Researcher: The target is a thioredoxin domain-containing protein from Cyanobacteriota, and the binder is a 70-residue minibinder. How does the starting design sit?

Target sequence: MKSQMRVSKFNFCAIAIFLTLGIFGSTKADGGIAQFSFSNKSTQTLAQTLPPPPPPAPAKLPVTEQEGPPITSESVPDQIALATHLQTIKARMFGAYWCPHCHTQQELFGQPAFTAITYIECDPRGKDAQPDLCKAANIKAYPTWEIRGKYYTGRLSLEKIAILSGYKGSRNFQPQLPSP

Starting design: MIPFESLPEDVRRFLERYYGDVRDLRILAVDEDGRVTFEFEGFREIYDPKRKRIYHRDPDGREHVLMYPD

In silico complex, binder last:
């Protein structure tokens, strides 16, 4: 440990250590004695007697949270094996429900293979969205893959995903679906 | 129809990096600011070279940022 500052009382000075009791704001334990010079109570009056304002209503989507199109392709065994490997190493795909390249990526795996993959929805309007994860990962393009701690932007072929992930199985993947 | 090879080299390299195989990009227009409107797999998309952003345009005209600069 690098230098540990002595912090403090660690934190608190001994006495206050079991404030918890919450009476006072924080310390009730000691607050047994109402000292005149120390009247926490006088300060709590207004804030405690007024209810907090209600939170603003969240922005609502129309009727349901948005989802991308359903996956229509059916997985072959090697696509399932690749997706299972990605799940095992905890790879993640970041995307948005409206993003057609994200959908094409999903179709390259098909169902059920893609259901094994961790997908992070970055658009707040999307179902089960986790925009804070996308911000924390500094996602700048859709889709973006996180594979073995590295980030790769754009749709990737299954062959490239297999190479990047260290997948060692056979690579008899279905070709990309033809464009409409 | 505008050939992909007629685009400036930096624009071509940017699009190749994001799309990979650019043979399916159909360049529809380049405006006075160098913005490139193109079609890819039936989708309408736009590259803005001044901002280095790619947008996806929905059928109803709404634009979304597909790719931001670093």
């Amino acid at each position: 440990m690098k230098s540990q500052m002595r912090v403090s009382k660690f934190n608190f000075c001994a006495i206050a250590i079991f404030l918890t009791l919450g009476i006072f704001g924080s310390t009730k334990a000691d607050g047994g004695i109402a000292q005149f010079s120390f009247s926490n109570k006088s300060t709590q009056t207004l804030a405690q007697t007024l209810p907090p304002p209600p939170p603003p209503a969240p922005a609502k989507l129309p009727v349901t949270e948005q989802e991308g199109p359903p996956i229509t392709s059916e997985s072959v065994p090697d696509q399932i094996a690749l997706a299972t490997h990605l799940q095992t190493i905890k790879a993640r795909m970041f995307g948005a429900y409206w993003c057609p390249h994200c959908h094409t990526q999903q179709e390259l795996f098909g169902q059920p293979a893609f259901t094994a993959i961790t997908y992070i929805e970055c658009d707040p309007r999307g179902k089960d969205a986790q925009p804070d994860l996308c911000k924390a990962a500094n996602i700048k393009a859709y889709p973006t893959w996180e594979i073995r701690g590295k980030y790769y932007t754009g749709r990737l072929s299954l062959e490239k995903i297999a190479i990047l992930s260290g997948y060692k199985g056979s690579r008899n993947f279905q070709p990309q679906l033809p464009s409409p | 129809m505008i050939p992909f090879e007629s685009l400036p080299e930096d624009v071509r390299r940017f699009l190749e990096r994001y799309y990979g195989d650019v043979r399916d990009l159909r360049i529809l227009a380049v405006d006075e600011d160098g913005r490139v409107t193109f079609e890819f797999e039936g989708f309408r998309e736009i590259y803005d070279p001044k901002r280095k952003r790619i947008y996806h345009r929905d059928p109803d005209g709404r634009e979304h940022v597909l790719m931001y600069p670093d």

Modeller: Every structure and binding effect here is a prediction, and none is measured. The binder's fifth strand runs along a target loop, with L66 and Y68 making backbone hydrogen bonds to the target's Y142 and K140. Other binder side chains gather around the target's W98, P100 and H101, while binder E41 forms a salt bridge with target R155. Each design is compared with the incumbent, the best so far.

Researcher: Take F43N+L66V. The binder's F43 rests on target P100, and L66 on W98, C99 and H101. What happens?

Modeller: Computed binding goes down sharply, and the binder has no reliable placement. Both changes remove hydrophobic surface from the interface, a likely cause, though their shares cannot be separated. The starting design stays.

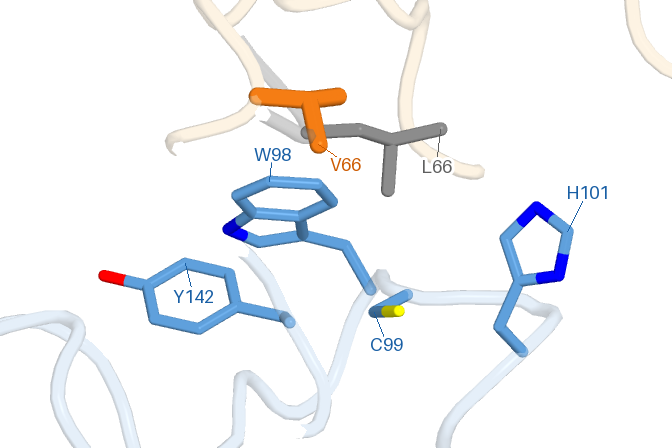
L66V near the target's W98, C99, H101 and Y142, with the old side chain gray, the new one orange and target residues blue. Only one of the repeated predictions is pictured each time, with dashes for its possible hydrogen bonds; the description keeps to bonds found in a majority of the models.

Researcher: What about H64R? This fifth-strand histidine lies against the target's W98.

Modeller: It is expected to help, and becomes the incumbent. The pose shifts, with R64 still on W98 and the binder's H56 losing touch with that ring. Arginine's long chain and flat, charged tip may suit tryptophan well enough to offset the positive charge of target R125 nearby.

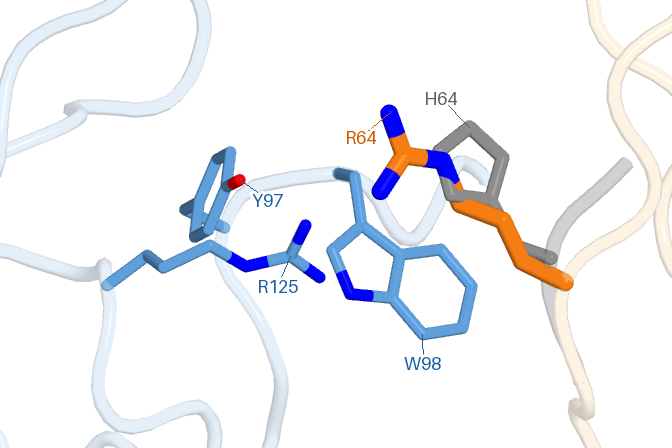
H64R with the target's Y97, W98 and R125, the old binder overlaid on the new pose.

Researcher: And R23S+Y68R? Both are in binder loops. R23 has no regular contact, while Y68 leans on target K140 and bonds to its backbone.

Modeller: Predicted affinity is higher, so both carry forward. In a shifted pose, R68 keeps those contacts despite sharing K140's charge, and adds a hydrogen bond to the backbone of target I139. That bond may contribute, but S23 could matter too, even without contacts of its own.

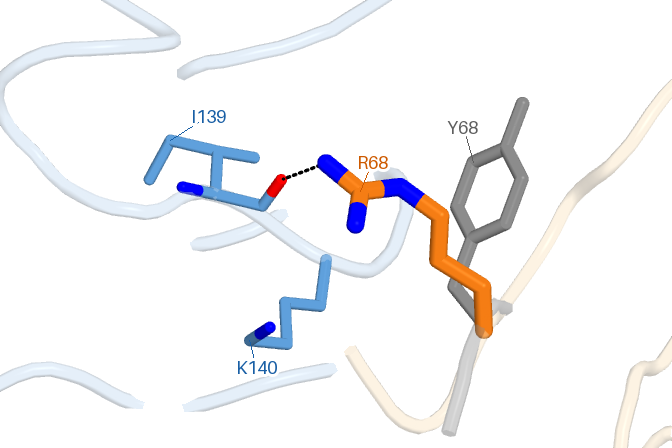
Y68R beside the target's I139 and K140.

Researcher: How does R64Q+L66I fare? On the fifth strand, R64 touches target W98, and L66 reaches W98, C99 and H101.

Modeller: It underperforms badly in silico and is dropped. Both new residues touch W98, and I66 keeps the backbone bond to Y142, but it no longer reaches C99 or H101. Isoleucine branches closer to the backbone than leucine and may fit this spot poorly. Losing the arginine could also be costly.

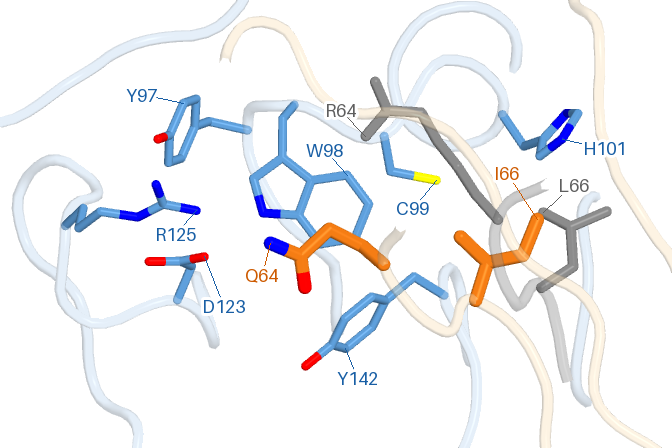
R64Q+L66I among the target's Y97, W98, C99, H101, D123, R125 and Y142.

Researcher: Consider E41K+M67W. The binder's loop residue E41 pairs with target R155, and M67 on the fifth strand sits against A141.

Modeller: That is a large predicted loss, with no dependable pose, so the incumbent stands. Lysine would turn attraction to R155 into repulsion, and tryptophan may crowd the paired backbones. Either could be responsible.

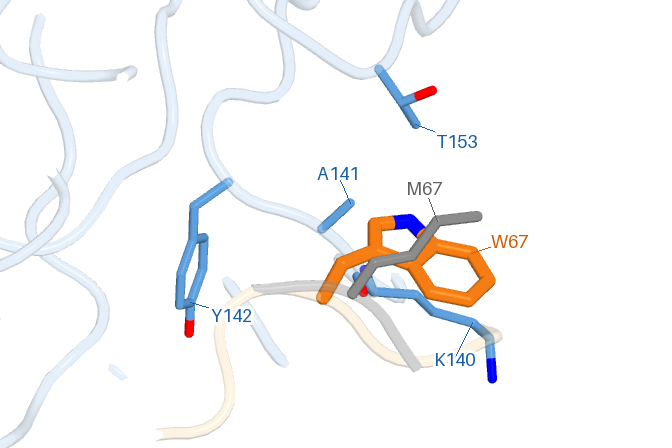
M67W overlaid on the earlier design's pose, with the target's K140, A141, Y142 and T153.

Researcher: What of V30I+M67A? V30, in the binder's first strand, has no steady partner on the target, and M67 touches A141.

Modeller: Computed binding goes up, making this the incumbent. A67 still meets A141, so a methyl group seems sufficient there and may let the backbones settle together. I30 makes no lasting target contact, but an effect through the binder's fold remains possible.

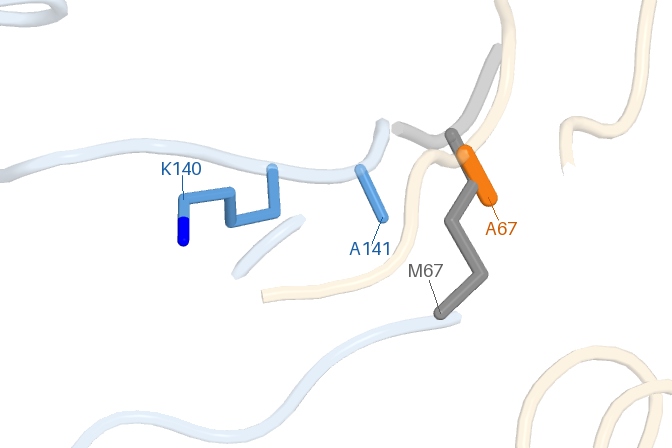
M67A with the target's K140 and A141, the old binder overlaid on the new pose.

Researcher: R53S+D58M alters the binder's fourth strand, where neither residue consistently touches the target. What follows?

Modeller: A predicted gain, and both changes are kept. M58 now lies against target W98, while S53 makes no regular contact. A flexible, nonpolar methionine plausibly covers the tryptophan better than a short, charged aspartate, though D58M is not tried alone.

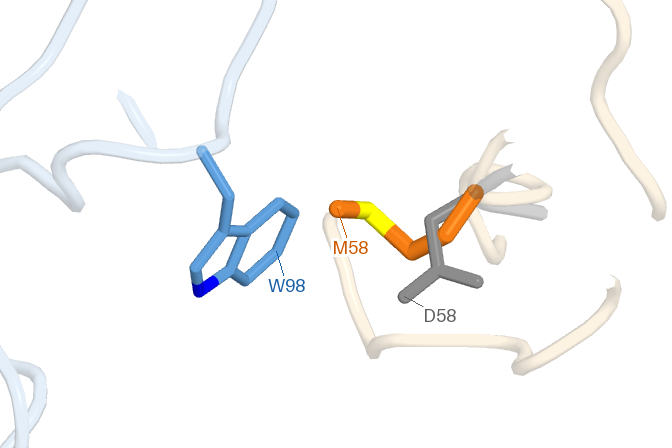
D58M next to the target's W98.

Researcher: How about E45Q+R68D? E45, on the binder's third strand, presses against target H101 and hydrogen-bonds to it. R68 now holds just its backbone bond to K140.

Modeller: The pair is expected to hurt greatly and is set aside. Both hydrogen bonds survive, but Q45 fits less closely against H101, and the binder's F43 loses a contact the incumbent makes with target T104. The histidine may prefer a negatively charged partner, although D68 could share the blame.

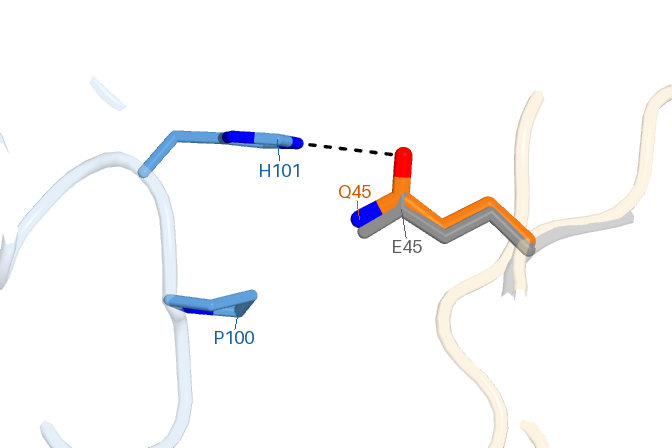
E45Q beside the target's P100 and H101.

Researcher: And R64F+R68P? In the incumbent, R64 lies on target W98 and also forms a salt bridge with D123. R68 bonds to K140's backbone.

Modeller: Predicted affinity is far lower, no clear pose emerges, and neither change is kept. Phenylalanine cannot form the salt bridge, and proline lacks the backbone NH that strand pairing can require. Each is a plausible cause.

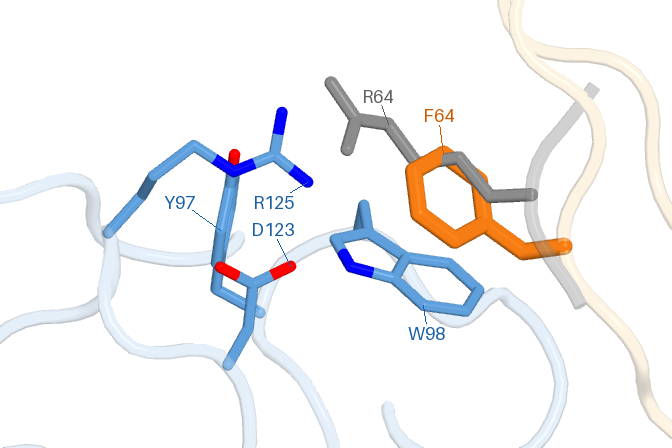
R64F with the target's Y97, W98, D123 and R125.

Researcher: What does Y19N do? This tyrosine in the binder's first helix only grazes target H101.

Modeller: It underperforms in silico, so the tyrosine stays. N19 has no steady contact, and its neighbour Y18 comes away from target H101 and G154, while F43 leaves T104. New contacts elsewhere, including a hydrogen bond from binder E41 to H101, apparently fail to compensate. Y19 may matter by holding Y18 in position.

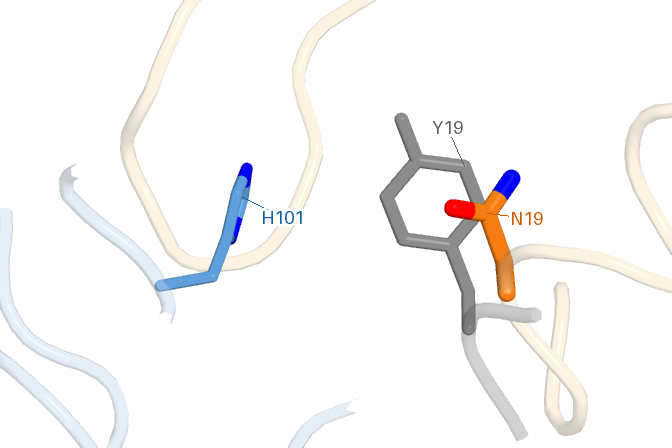
Y19N near the target's H101.

Researcher: Take E41N+F43M. The binder's E41 bridges to target R155, and F43 on the third strand now spans P100, H101 and T104.

Modeller: Computed binding goes down steeply, and the pose becomes uncertain. Asparagine gives up the negative charge, while methionine is hydrophobic but lacks a flat ring to lay over the target helix. Either might explain the drop, and the incumbent remains.

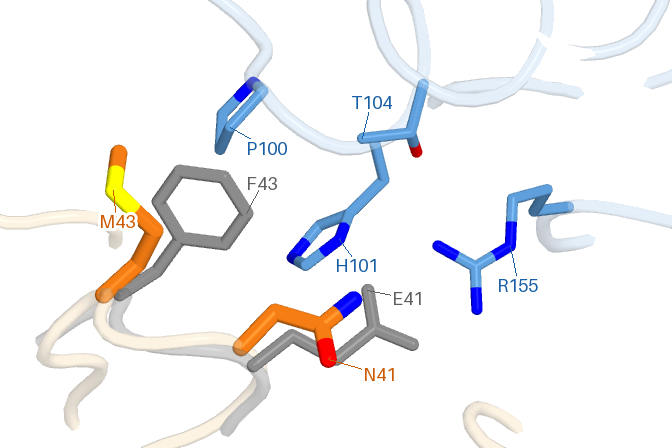
E41N+F43M overlaid on the earlier design's pose, with the target's P100, H101, T104 and R155.

Researcher: What about R68Q+P69Q, in the binder's tail? R68 has its backbone bond to target K140, which P69 merely brushes.

Modeller: Predicted binding is essentially unchanged, so the incumbent holds. Q68 keeps the bond and Q69 has no regular contact, suggesting that the backbone does most of the work here. The binder's F43 slips off T104 in this design too, so that contact looks dispensable.

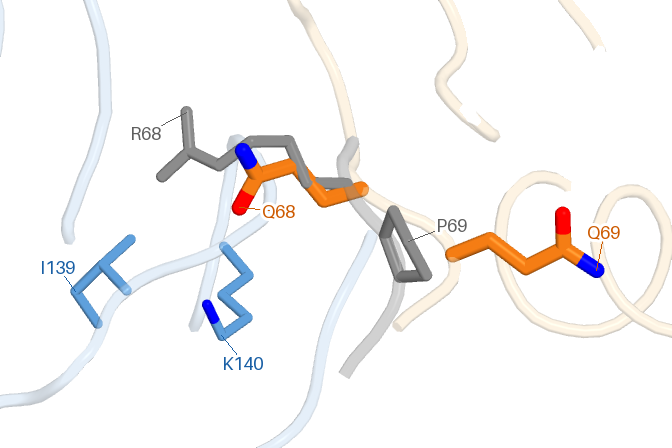
R68Q+P69Q beside the target's I139 and K140.

Researcher: How does Y19I+A67K compare? The binder's Y19 lightly touches target H101, and A67 meets A141.

Modeller: It gives a predicted loss and is not adopted. K67 still touches A141, but I19 has no stable contact. Binder Y18 loses H101, A141 and its hydrogen bond to Y142's backbone, while E41 gains contacts with H101 and R155. The echo of Y19N suggests again that Y19 supports Y18, though the longer lysine may also interfere.

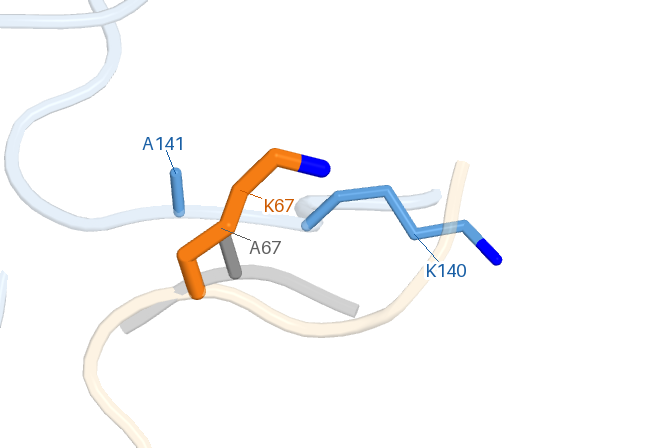
A67K with the target's K140 and A141, the old binder overlaid on the new pose.

Researcher: And Y18F+F40M? Y18, in the first helix, touches target H101, A141 and G154 and hydrogen-bonds to Y142's backbone. F40, on the second strand, lies against H101.

Modeller: This underperforms by a wide margin in silico and is discarded. F18 touches A141, Y142 and G154, but has no hydroxyl for the bond and leaves H101, which M40 only skims. The binder's Y19 and E41 move in on H101. Losing the hydroxyl anchor, the ring at position 40, or both probably outweighs that.

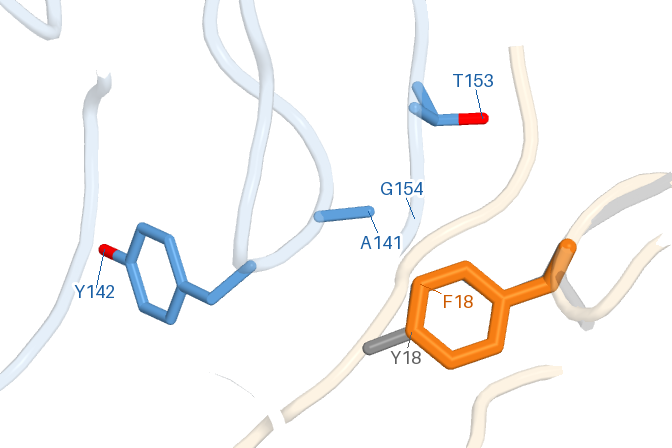
Y18F with the target's A141, Y142, T153 and G154, the old binder overlaid on the new pose.

Researcher: What comes of R62Q+P69M? R62, on the fifth strand, sits near the target's equally positive R125, and P69 brushes K140.

Modeller: Computed binding stays about level, and the incumbent is retained. Q62 lightly touches R125, M69 has no steady partner, and binder R64 gains a hydrogen bond to target Y97. Removing the like charge brings no evident benefit, so that repulsion may be weak.

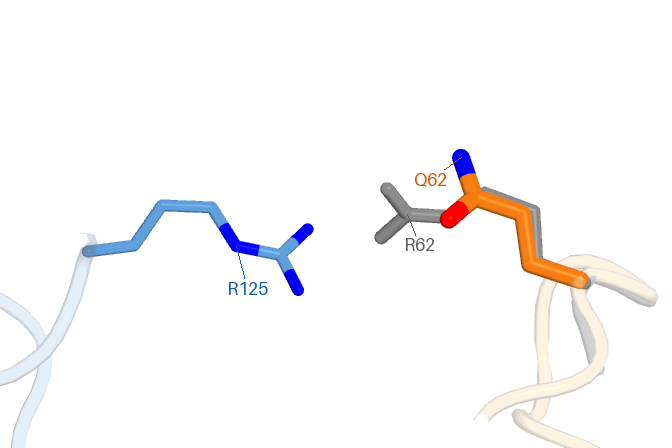
R62Q near the target's R125.

Researcher: What about R64I? That arginine lies on target W98 and pairs with D123, close to R125.

Modeller: Predicted affinity is much lower, with no trustworthy pose, so R64 stays. This lone change shows that hydrophobicity is not enough here. Short, branched isoleucine probably cannot cover W98 as arginine does, and it offers D123 no charge.

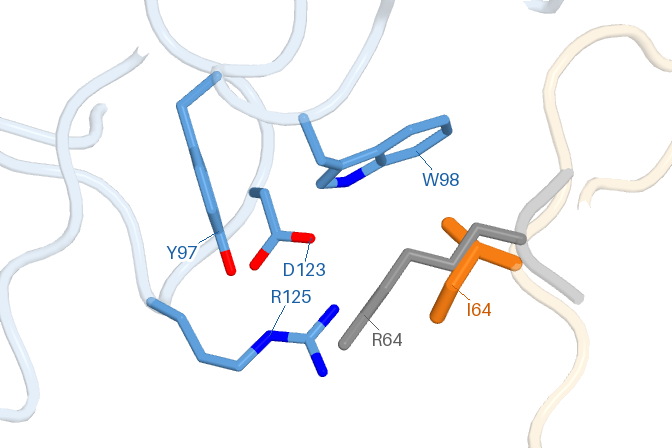
R64I overlaid on the earlier design's pose, with the target's Y97, W98, D123 and R125.

Researcher: Which design is best overall?

Modeller: The one carrying R23S+V30I+R53S+D58M+H64R+M67A+Y68R. It far outperforms the start in silico, and its interface is predicted with confidence.

Final design: MIPFESLPEDVRRFLERYYGDVSDLRILAIDEDGRVTFEFEGFREIYDPKRKSIYHRMPDGRERVLARPD

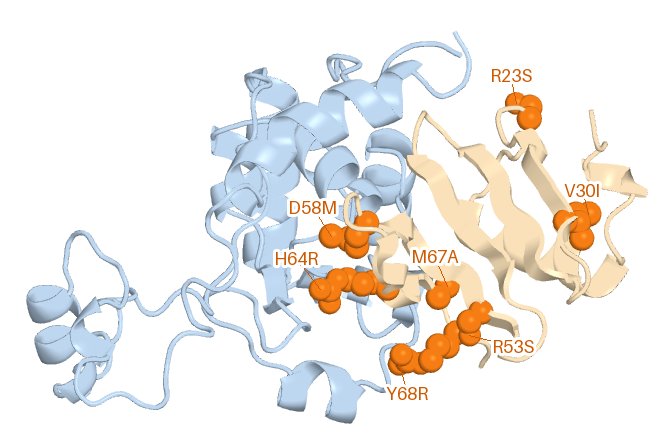
The whole final complex, with the target pale blue, the binder pale orange and side chains that differ from the start as orange spheres.

Researcher: So what does this target want from a binder?

Modeller: The predictions favor a strand whose backbone bonds to target K140 and Y142, with leucine at binder position 66 and a small residue at 67. Around target W98 they favor arginine at 64, which also reaches D123, alongside H56 and methionine at 58. Around P100 and H101 they favor the binder's aromatic Y18, F40 and F43, with Y19 in support and Y18's hydroxyl bonding to Y142. Glutamates at 45 and 41 suit target H101 and R155. The single changes at 19 and 64 give the clearest evidence, since the rest come from pairs.

The predictions argue against replacing those rings or acids, putting branching next to the backbone at 64 or 66, or placing bulk at 67 or proline at 68. Binder positions 62 and 69 appear tolerant, and 68 seems to accept glutamine as well as arginine.